# Antibody Fv variants against small ribosomal subunit protein uS15

The target was small ribosomal subunit protein uS15: MSVTKEKIEELTKEFGENENNSGATETQIAIFTERIRNITSHLKQNKKDHSGRRGLVILVSKRRRLLDYLRKNNVDGYKNILEKLKIRK

The starting Fv, numbered sequentially along each chain, was: VH: QVQLVQSGAEVKKPGASVKVSCKAFGYTLTGFAMHWVRQAPGQGLEWVGWIDPISGETNYAQKFQGRVTMTRDTSISTAYMELSRLRSDDTAVYYCARSYGELYAFDIWGQGTMVTVSS VL: DIQMTQSPSSVSASVGDRVTIACRASESIVIDLNWYQQRPGKAPQLLIYAAVLRGSGVPSRFSGSGSGTDFTLTINSLQPEDFATYYCQQGIEFPLTFGGGTKLEIK

The predicted pose of the binder on its target:
């Protein structure tokens, strides 16, 4: 499941330093979280989509690495992103 | 080094309460969720409940609802589980375990606290 | 609640053998399946999360597979330290639930 360009711009504005910096760690976490949720919902109804399953595993791994980075380098930003995105611990 | 260190073994009579502590070292308690899992002698693992150390929100397995209370004190990096109205079938090793990410995988476990309930 | 069923409940094997352990969920858990190793008298340790991803420091002889309801843990070339009890656990919804365990014994 992809994230729309409009949604990426919305997330960049909310979590980035500015509207055009989609590479900020918090923005990347937000985008991955949206993608993970979209694919998870899809796979609950489409059990045999092995390509989607493989994609989900990759996204979970990448977001975990970003969350680790944020936690080590910006504890307050980490706590904020967990709360705002409702990321389960 | 990251670790969870639990309080020592407890012996209780039926009807009493027990409070087990779990102190986190080497990481920030509020960065991870905390779970409690128990294991009766010779038996498998049973999830007791979960606490979000940021908000204090909890979720307990139905069989413990009304008898268990999970809390934390972030100022001393410590989580607690209190189980009341103890019965002999509450005899078990109680583990704290942290989870990371939406998958609720327990990457660090405490050493366990044996709670024995006998008359 | 989601029931997790492991099979077999025990298995005897020799050092160097390949062993597979099955875990079935009563409803789809997508990829939210974790595996743990518990040595006698010790706390469990994470082996596999997200069905297929190895935890930190876990040897490559451990691998997981599956999605949906049917999952397996495979141990290639058993080592003496692998004789333990293995548990699967679903992480998709509360209450979190474990399989009944599989005890791996030396033949």
């Amino acid at each position: 499941m992809s994230v729309t360009k409009e949604k990426i711009e919305e997330l960049t504005k909310e979590f980035g330093e500015n509207e055009n910096n989609s590479g900020a760690t918090e923005t990347q976490i937000a985008i991955f979280t949206e993608r993970i949720r979209n694919i998870t919902s899809h796979l609950k109804q489409n059990k045999k989509d092995h390509s989607g399953r493989r994609g989900l595993v990759i996204l979970v791994s990448k977001r975990r690495r970003l969350l680790d980075y944020l936690r080590k380098n910006n504890v307050d930003g980490y706590k904020n992103i967990l709360e705002k995105l409702k990321i389960r611990k | 080094q990251v670790q969870l260190v639990q309080s020592g073994a407890e012996v209780k009579k039926p009807g009493a309460s027990v409070k087990v502590s779990c102190k986190a070292f080497g990481y920030t308690l509020t960065g991870f969720a905390m779970h409690w899992v128990r294991q009766a002698p010779g038996q498998g693992l049973e999830w007791v409940g979960w606490i979000d150390p940021i908000s204090g929100e909890t979720n307990y397995a139905q069989k413990f609802q009304g008898r268990v209370t999970m809390t934390r004190d972030t100022s001393i990096s410590t989580a607690y589980m209190e189980l009341s109205r103890l019965r002999s079938d509450d005899t078990a090793v109680y583990y704290c375990a942290r989870s990371y990410g939406e998958l609720y995988a327990f990457d660090i476990w405490g050493q366990g606290t044996m709670v024995t309930v006998s008359s | 609640d989601i029931q997790m069923t492991q099979s077999p409940s025990s298995v005897s094997a020799s050092v160097g053998d390949r062993v597979t352990i099955a875990c079935r969920a009563s409803e789809s858990i997508v990829i939210d399946l974790n595996w743990y190793q518990q040595r006698p008298g010790k706390a469990p340790q994470l082996l596999i999360y997200a069905a297929v991803l190895r935890g930190s420091g876990v040897p490559s002889r451990f691998s997981g597979s599956g999605s949906g309801t049917d999952f397996t843990l495979t141990i290639n070339s058993l080592q003496p330290e692998d004789f333990a009890t293995y548990y699967c656990q679903q992480g998709i919804e509360f209450p979190l639930t474990f399989g009944g365990g599989t005890k791996l014994e030396i033949k």

All structures and outcomes described here were predicted by computation, and none was measured in an experiment.

## 1. Light-chain I31V

The light-chain edit I31V, in CDR-L1, was predicted to bind more weakly than the starting design, which remained the parent. Valine keeps the branched, nonpolar character of isoleucine but is one carbon smaller. Neither antibody could be placed reliably on the target, so no contact could explain the difference.

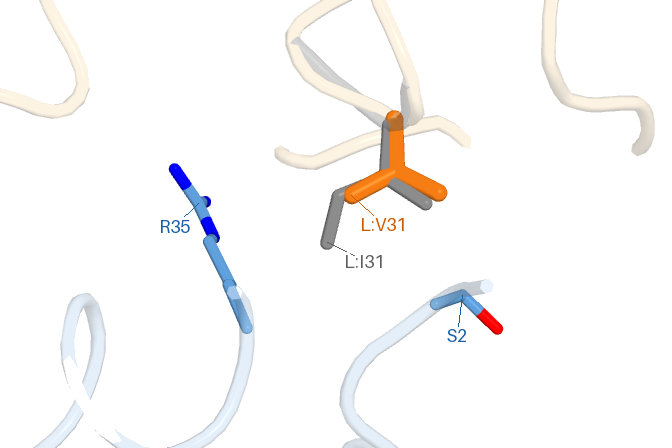
Light-chain I31V with target S2 and R35, the old binder overlaid on the new pose; the old side chain is gray, the new one orange and the target residues blue. Here and below, any dashes link polar atoms that lie close in one sampled model; the text counts only contacts that most of the models share.

## 2. Heavy-chain A33G

With heavy-chain A33G, in CDR-H1, the modelled interaction got stronger, and this mutant became the parent. The antibody now had a credible position on the target, in which G33 only grazed target K89, the last residue of that chain.

So marginal a contact was unlikely to account for the gain. Removing the alanine methyl group may instead have made room for the target's tail, or let the loop adopt a shape more accessible to glycine.

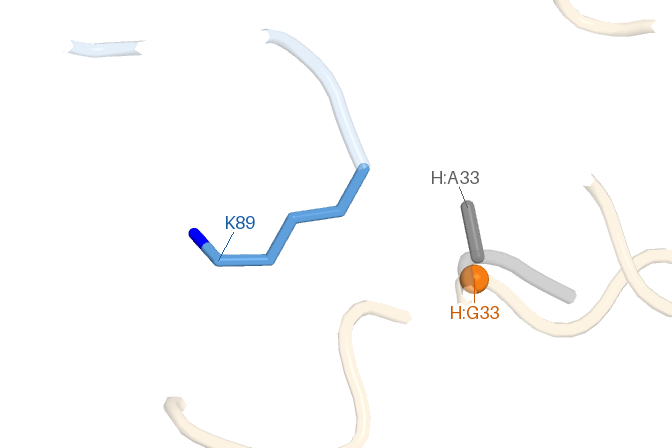
Heavy-chain A33G beside target K89.

## 3. Light-chain I31V

Light-chain I31V, made this time on the parent carrying heavy-chain A33G, was predicted to bind far worse and was discarded. In this parent, light-chain I31 rested against R53, L56 and V57 on a target helix. With valine there, the complex had no dependable arrangement.

Leucine, valine and the hydrocarbon stem of arginine together offer a nonpolar patch, and the extra carbon of isoleucine probably helped to reach it. Even a conservative substitution can be costly where the fit is close.

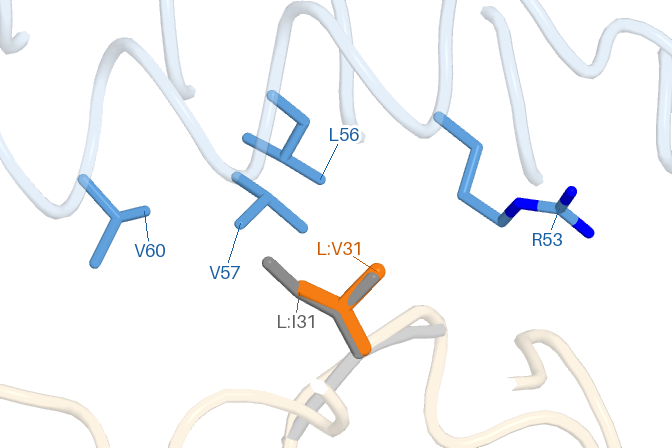
Light-chain I31V with target R53, L56, V57 and V60.

## 4. Heavy-chain G31R

Heavy-chain G31R, in CDR-H1, was expected to hurt binding severely, and the parent was kept. The glycine had used its backbone to form a hydrogen bond with target Y78. The arginine mutant could not be positioned with confidence, leaving its contacts unknown.

Charge was one plausible cause. The neighboring target surface included R71 and K72, so the edit would have brought a long, positively charged side chain toward a region that was already positive.

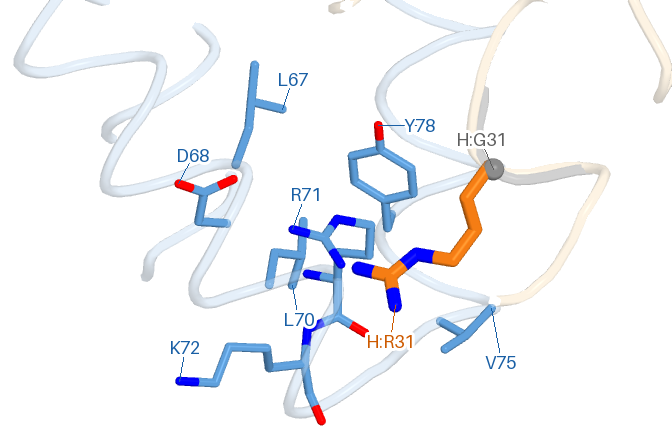
Heavy-chain G31R overlaid on the parent's pose, with target residues including R71, K72, V75 and Y78.

## 5. Heavy-chain G31L

Heavy-chain G31L was predicted to bind more tightly and was carried forward alongside A33G. Where glycine had offered only its backbone hydrogen bond to target Y78, leucine lay against target R71, V75, Y78 and K79. Next door, heavy-chain T30 lost a hydrogen bond to target K79.

The added packing apparently outweighed that loss. A valine, an aromatic ring and the carbon stems of two basic residues make a suitable seat for an uncharged, hydrophobic group. Taken with the arginine mutant, this suggested that the site had room for a side chain but was selective about its chemistry.

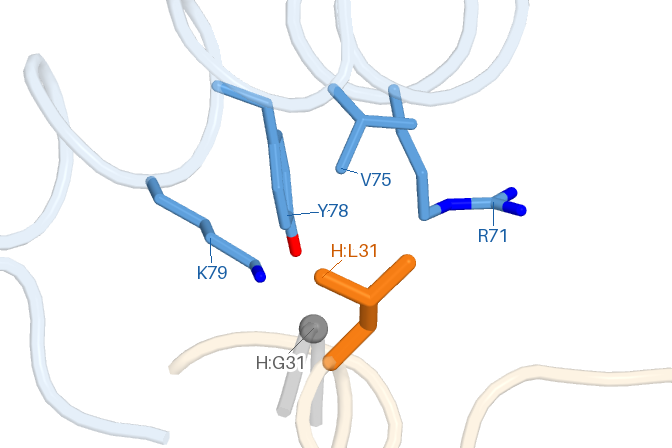
Heavy-chain G31L among target R71, V75, Y78 and K79.

## 6. Heavy-chain F32Y

The modelled interaction strengthened with heavy-chain F32Y, which joined the two adjacent CDR-H1 edits in the parent. Both the old and the new ring leaned on target R71, so the direct contact did not explain the gain.

The differences lay elsewhere. Heavy-chain E102 exchanged a salt bridge with target R63 for one with R71, and packed against target L67 in place of R88. Heavy-chain W50 gained packing against target K89, while heavy-chain Y100 lost a hydrogen bond to target D68. The added hydroxyl may have favored a somewhat different seating of the heavy-chain loops.

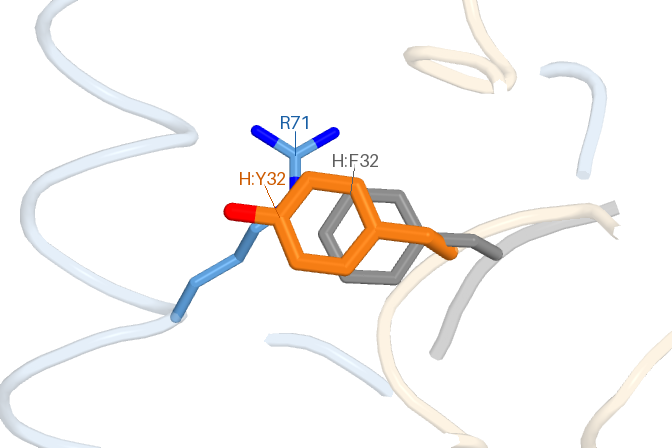
Heavy-chain F32Y next to target R71.

## 7. Light-chain D32F

The light-chain D32F mutant, altered in CDR-L1, was far inferior by the score and was set aside. The aspartate had made no consistent contact with the target, and the phenylalanine merely brushed target T40.

In the heavy chain, E102 lost its contacts with target L67 and R71 and formed salt bridges with target R37 and R63 instead. Heavy-chain W50 lost its packing against target K89, although heavy-chain Y32 gained a hydrogen bond to target R71. The bulky ring may have shifted the interface, or the lost negative charge may have complemented this basic target from a distance.

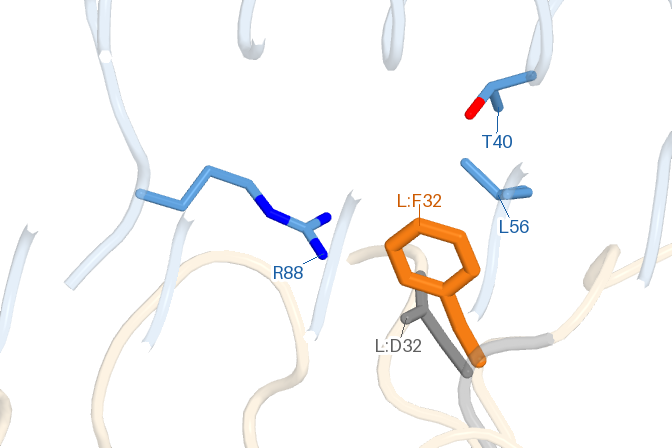
Light-chain D32F with target T40, L56 and R88.

## 8. Heavy-chain G101L

Predicted binding became much weaker with heavy-chain G101L, in CDR-H3, so the parent stood. The glycine had been in light contact with target R71, R88 and K89, whereas no trustworthy complex emerged for the mutant.

There may have been too little space for leucine between the loop and the target's tail. Alternatively, the loop may have needed backbone angles that glycine adopts easily. Sparse contacts around a glycine do not necessarily mark a cavity that can be filled.

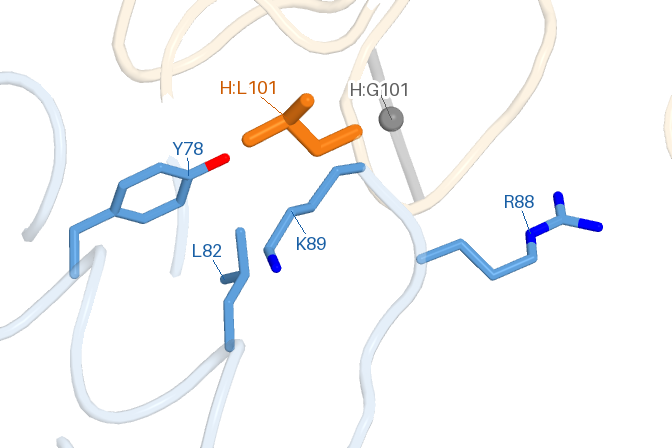
Heavy-chain G101L superimposed on the parent's pose, with target Y78, L82, R88 and K89.

## 9. Light-chain A50D

Light-chain A50D, in CDR-L2, was predicted to bind much worse and was not kept. Alanine had only skimmed target V57, while aspartate formed a salt bridge with target R64. Elsewhere, heavy-chain L31 lost its packing against target V75, and target K89 lost both its backbone hydrogen bond with heavy-chain W50 and its packing with heavy-chain D52.

A charged group pays a price for shedding water, which a salt bridge does not always repay. This new pairing may also have drawn the antibody away from its heavy-chain contacts.

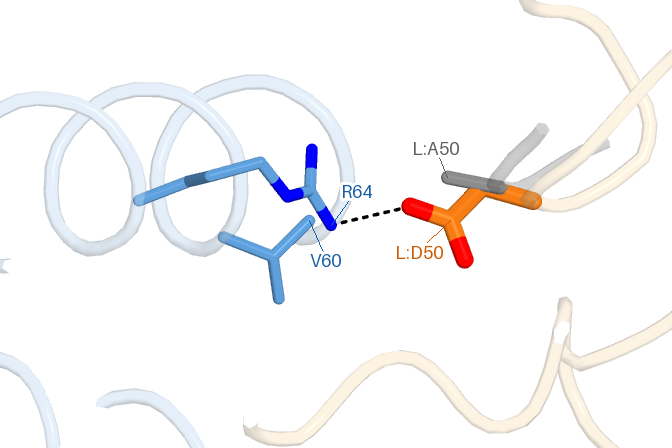
Light-chain A50D with target V60 and R64.

## 10. Heavy-chain Y104E

Heavy-chain Y104E, in CDR-H3, made the modelled interaction far weaker and was dropped. Tyrosine had lain against target R88 and hydrogen-bonded to the backbone of target K89. Glutamate replaced both contacts with a salt bridge to R88.

Heavy-chain W50 and D52 also lost contacts with target K89. New heavy-chain contacts did not compensate: W50 packed against target R88, S99 hydrogen-bonded to the K89 backbone, and Y32 to target R71. The target's tail seemed to be better served by a broad ring with a hydroxyl than by an opposite charge at this position.

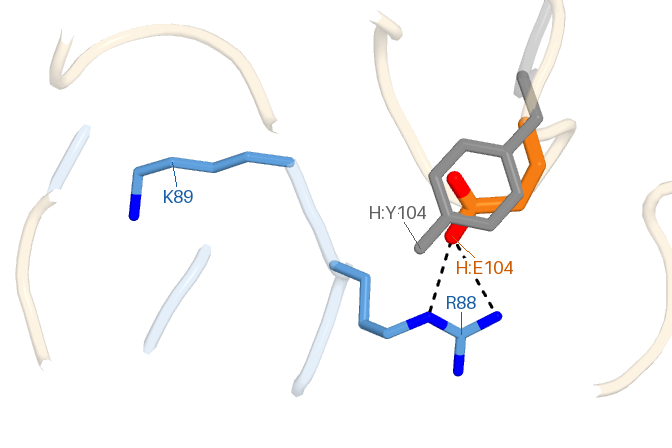
Heavy-chain Y104E beside target R88 and K89.

## 11. Heavy-chain I54L

Heavy-chain I54L, in CDR-H2, was expected to hurt binding, leaving the parent unchanged. Isoleucine had packed against target K79, but leucine made only glancing contact with target K89. Heavy-chain W50 lost its packing against K89, and heavy-chain E102 lost its contacts with target L67 and R71.

Hydrogen bonds appeared from heavy-chain T30 (through its backbone), Y32 and Y100 to target K89, R71 and D68, respectively, without making up the difference. Since leucine and isoleucine are isomers, the position of the branch probably determined how well the side chain met the stem of K79.

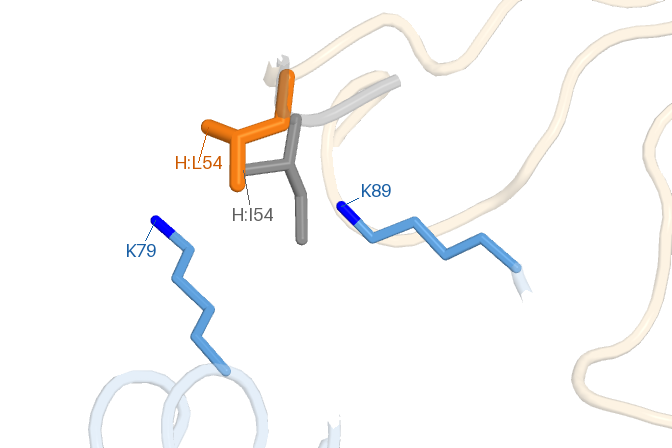
Heavy-chain I54L with target K79 and K89.

## 12. Heavy-chain Y104L

The heavy-chain Y104L mutant was predicted to bind more weakly, so tyrosine was retained. Leucine preserved the packing against target R88, but its side chain could not hydrogen-bond to the backbone of target K89. Heavy-chain W50 and D52 again lost contacts with K89, while heavy-chain Y32, S99 and Y100 gained hydrogen bonds to the target.

The penalty was smaller than with glutamate. A reasonable reading was that tyrosine supplied both a packing surface and a hydrogen bond, and that leucine could stand in for the first of these.

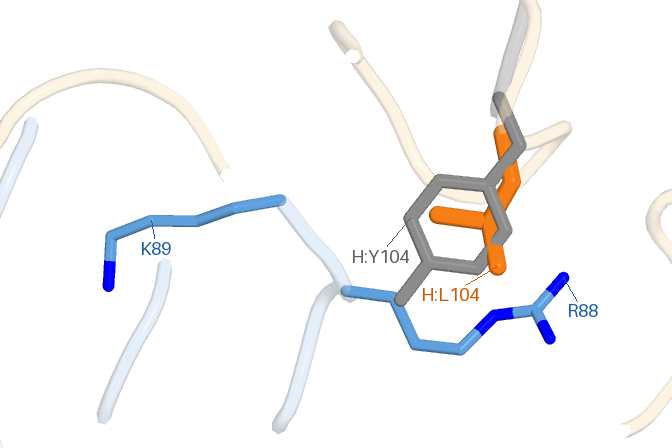
Heavy-chain Y104L beside target R88 and K89.

## 13. Light-chain Y49V

Light-chain Y49V, a framework edit bordering CDR-L2, was far inferior by the score and was rejected. The tyrosine had both packed against target R64 and hydrogen-bonded to it. With valine, the antibody's placement became uncertain.

Valine is much shorter and has no hydroxyl, so it probably could reproduce neither interaction. Framework residues can belong to the binding surface just as loop residues do.

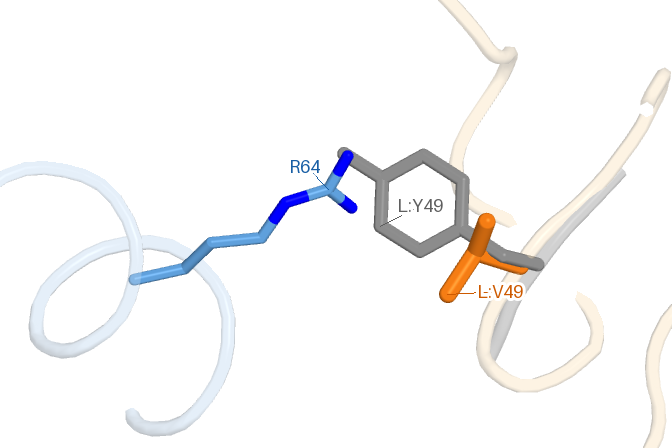
Light-chain Y49V with target R64.

## 14. Heavy-chain T30Y

Heavy-chain T30Y, in CDR-H1, left predicted binding essentially unchanged, and the parent kept its threonine. That residue had scarcely reached target K79, whereas tyrosine packed against both V75 and K79 of the target.

The extra contact brought no evident benefit. Heavy-chain L31 and I54 already covered parts of this patch, so there may have been little left for another large side chain to gain.

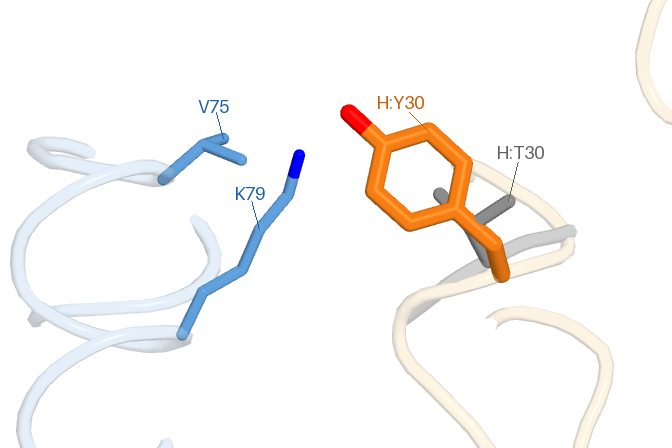
Heavy-chain T30Y with target V75 and K79.

## 15. Heavy-chain E102L

With heavy-chain E102L, in CDR-H3, the antibody was predicted to bind far more weakly, and the edit was not adopted. Glutamate had packed against target L67, formed a salt bridge with target R71 and hydrogen-bonded through its own backbone to target R88. The mutant gave no reliable binding geometry.

Leucine could in principle provide the packing and the backbone bond, which made the missing carboxylate the likeliest cause, especially among so many target arginines.

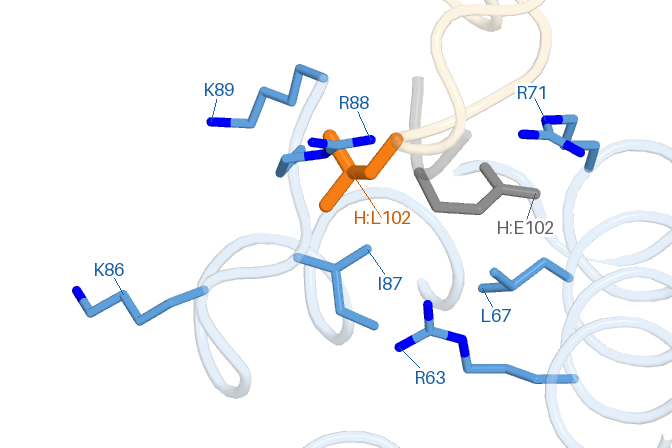
Heavy-chain E102L overlaid on the parent's pose, with target residues including R63, L67, R71 and R88.

## The resulting design and the target's preferences

The best design was the mutant from step 6, carrying heavy-chain G31L/F32Y/A33G: VH: QVQLVQSGAEVKKPGASVKVSCKAFGYTLTLYGMHWVRQAPGQGLEWVGWIDPISGETNYAQKFQGRVTMTRDTSISTAYMELSRLRSDDTAVYYCARSYGELYAFDIWGQGTMVTVSS VL: DIQMTQSPSSVSASVGDRVTIACRASESIVIDLNWYQQRPGKAPQLLIYAAVLRGSGVPSRFSGSGSGTDFTLTINSLQPEDFATYYCQQGIEFPLTFGGGTKLEIK

It was predicted to bind far more tightly than the starting Fv, and its interface was modelled with moderate confidence.

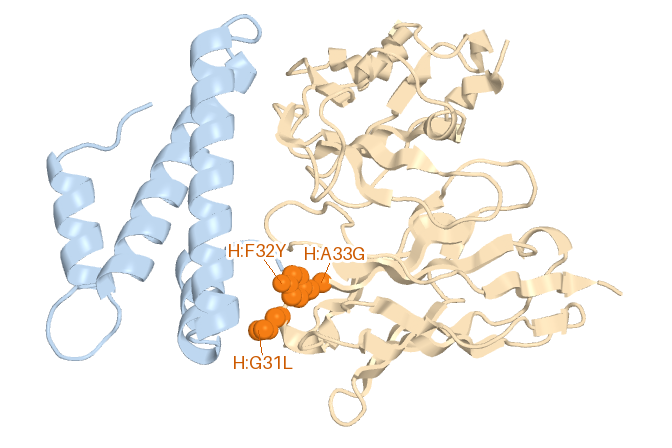
The whole final complex, with the target pale blue, the binder pale orange and the side chains that differ from the start as orange spheres.

The predictions favored a binder that packed against this target's arginines and lysines while offering them well-placed polar partners. In CDR-H1, that meant a hydrophobic leucine at heavy-chain 31 against target R71, V75 and Y78, a tyrosine at 32 against R71, and a glycine at 33. In CDR-H3, it meant glycine at heavy-chain 101, an acidic residue at 102 to pair with target R71, and tyrosine at 104 to hold target R88 and K89. Heavy-chain W50 and D52 also engaged K89, and isoleucine was preferred at heavy-chain 54 against target K79.

In the light chain, the predictions favored isoleucine at 31 against target R53, L56 and V57, aspartate over phenylalanine at 32, and alanine over aspartate at 50. They also favored tyrosine at light-chain 49, which shared target R64 with heavy-chain Y100. Light-chain V30, V52, L53 and S67 added packing along the target's helices, and the backbones of light-chain G91 and I92 bonded to target R88, although none of these was varied.

The changes to avoid, by these predictions, were shortening light-chain I31 or Y49, adding bulk at heavy-chain 101, placing arginine at heavy-chain 31 and removing the charge of heavy-chain E102. Despite the target's basic surface, new salt bridges were disfavored when they came with the loss of existing packing and hydrogen bonds around target K89.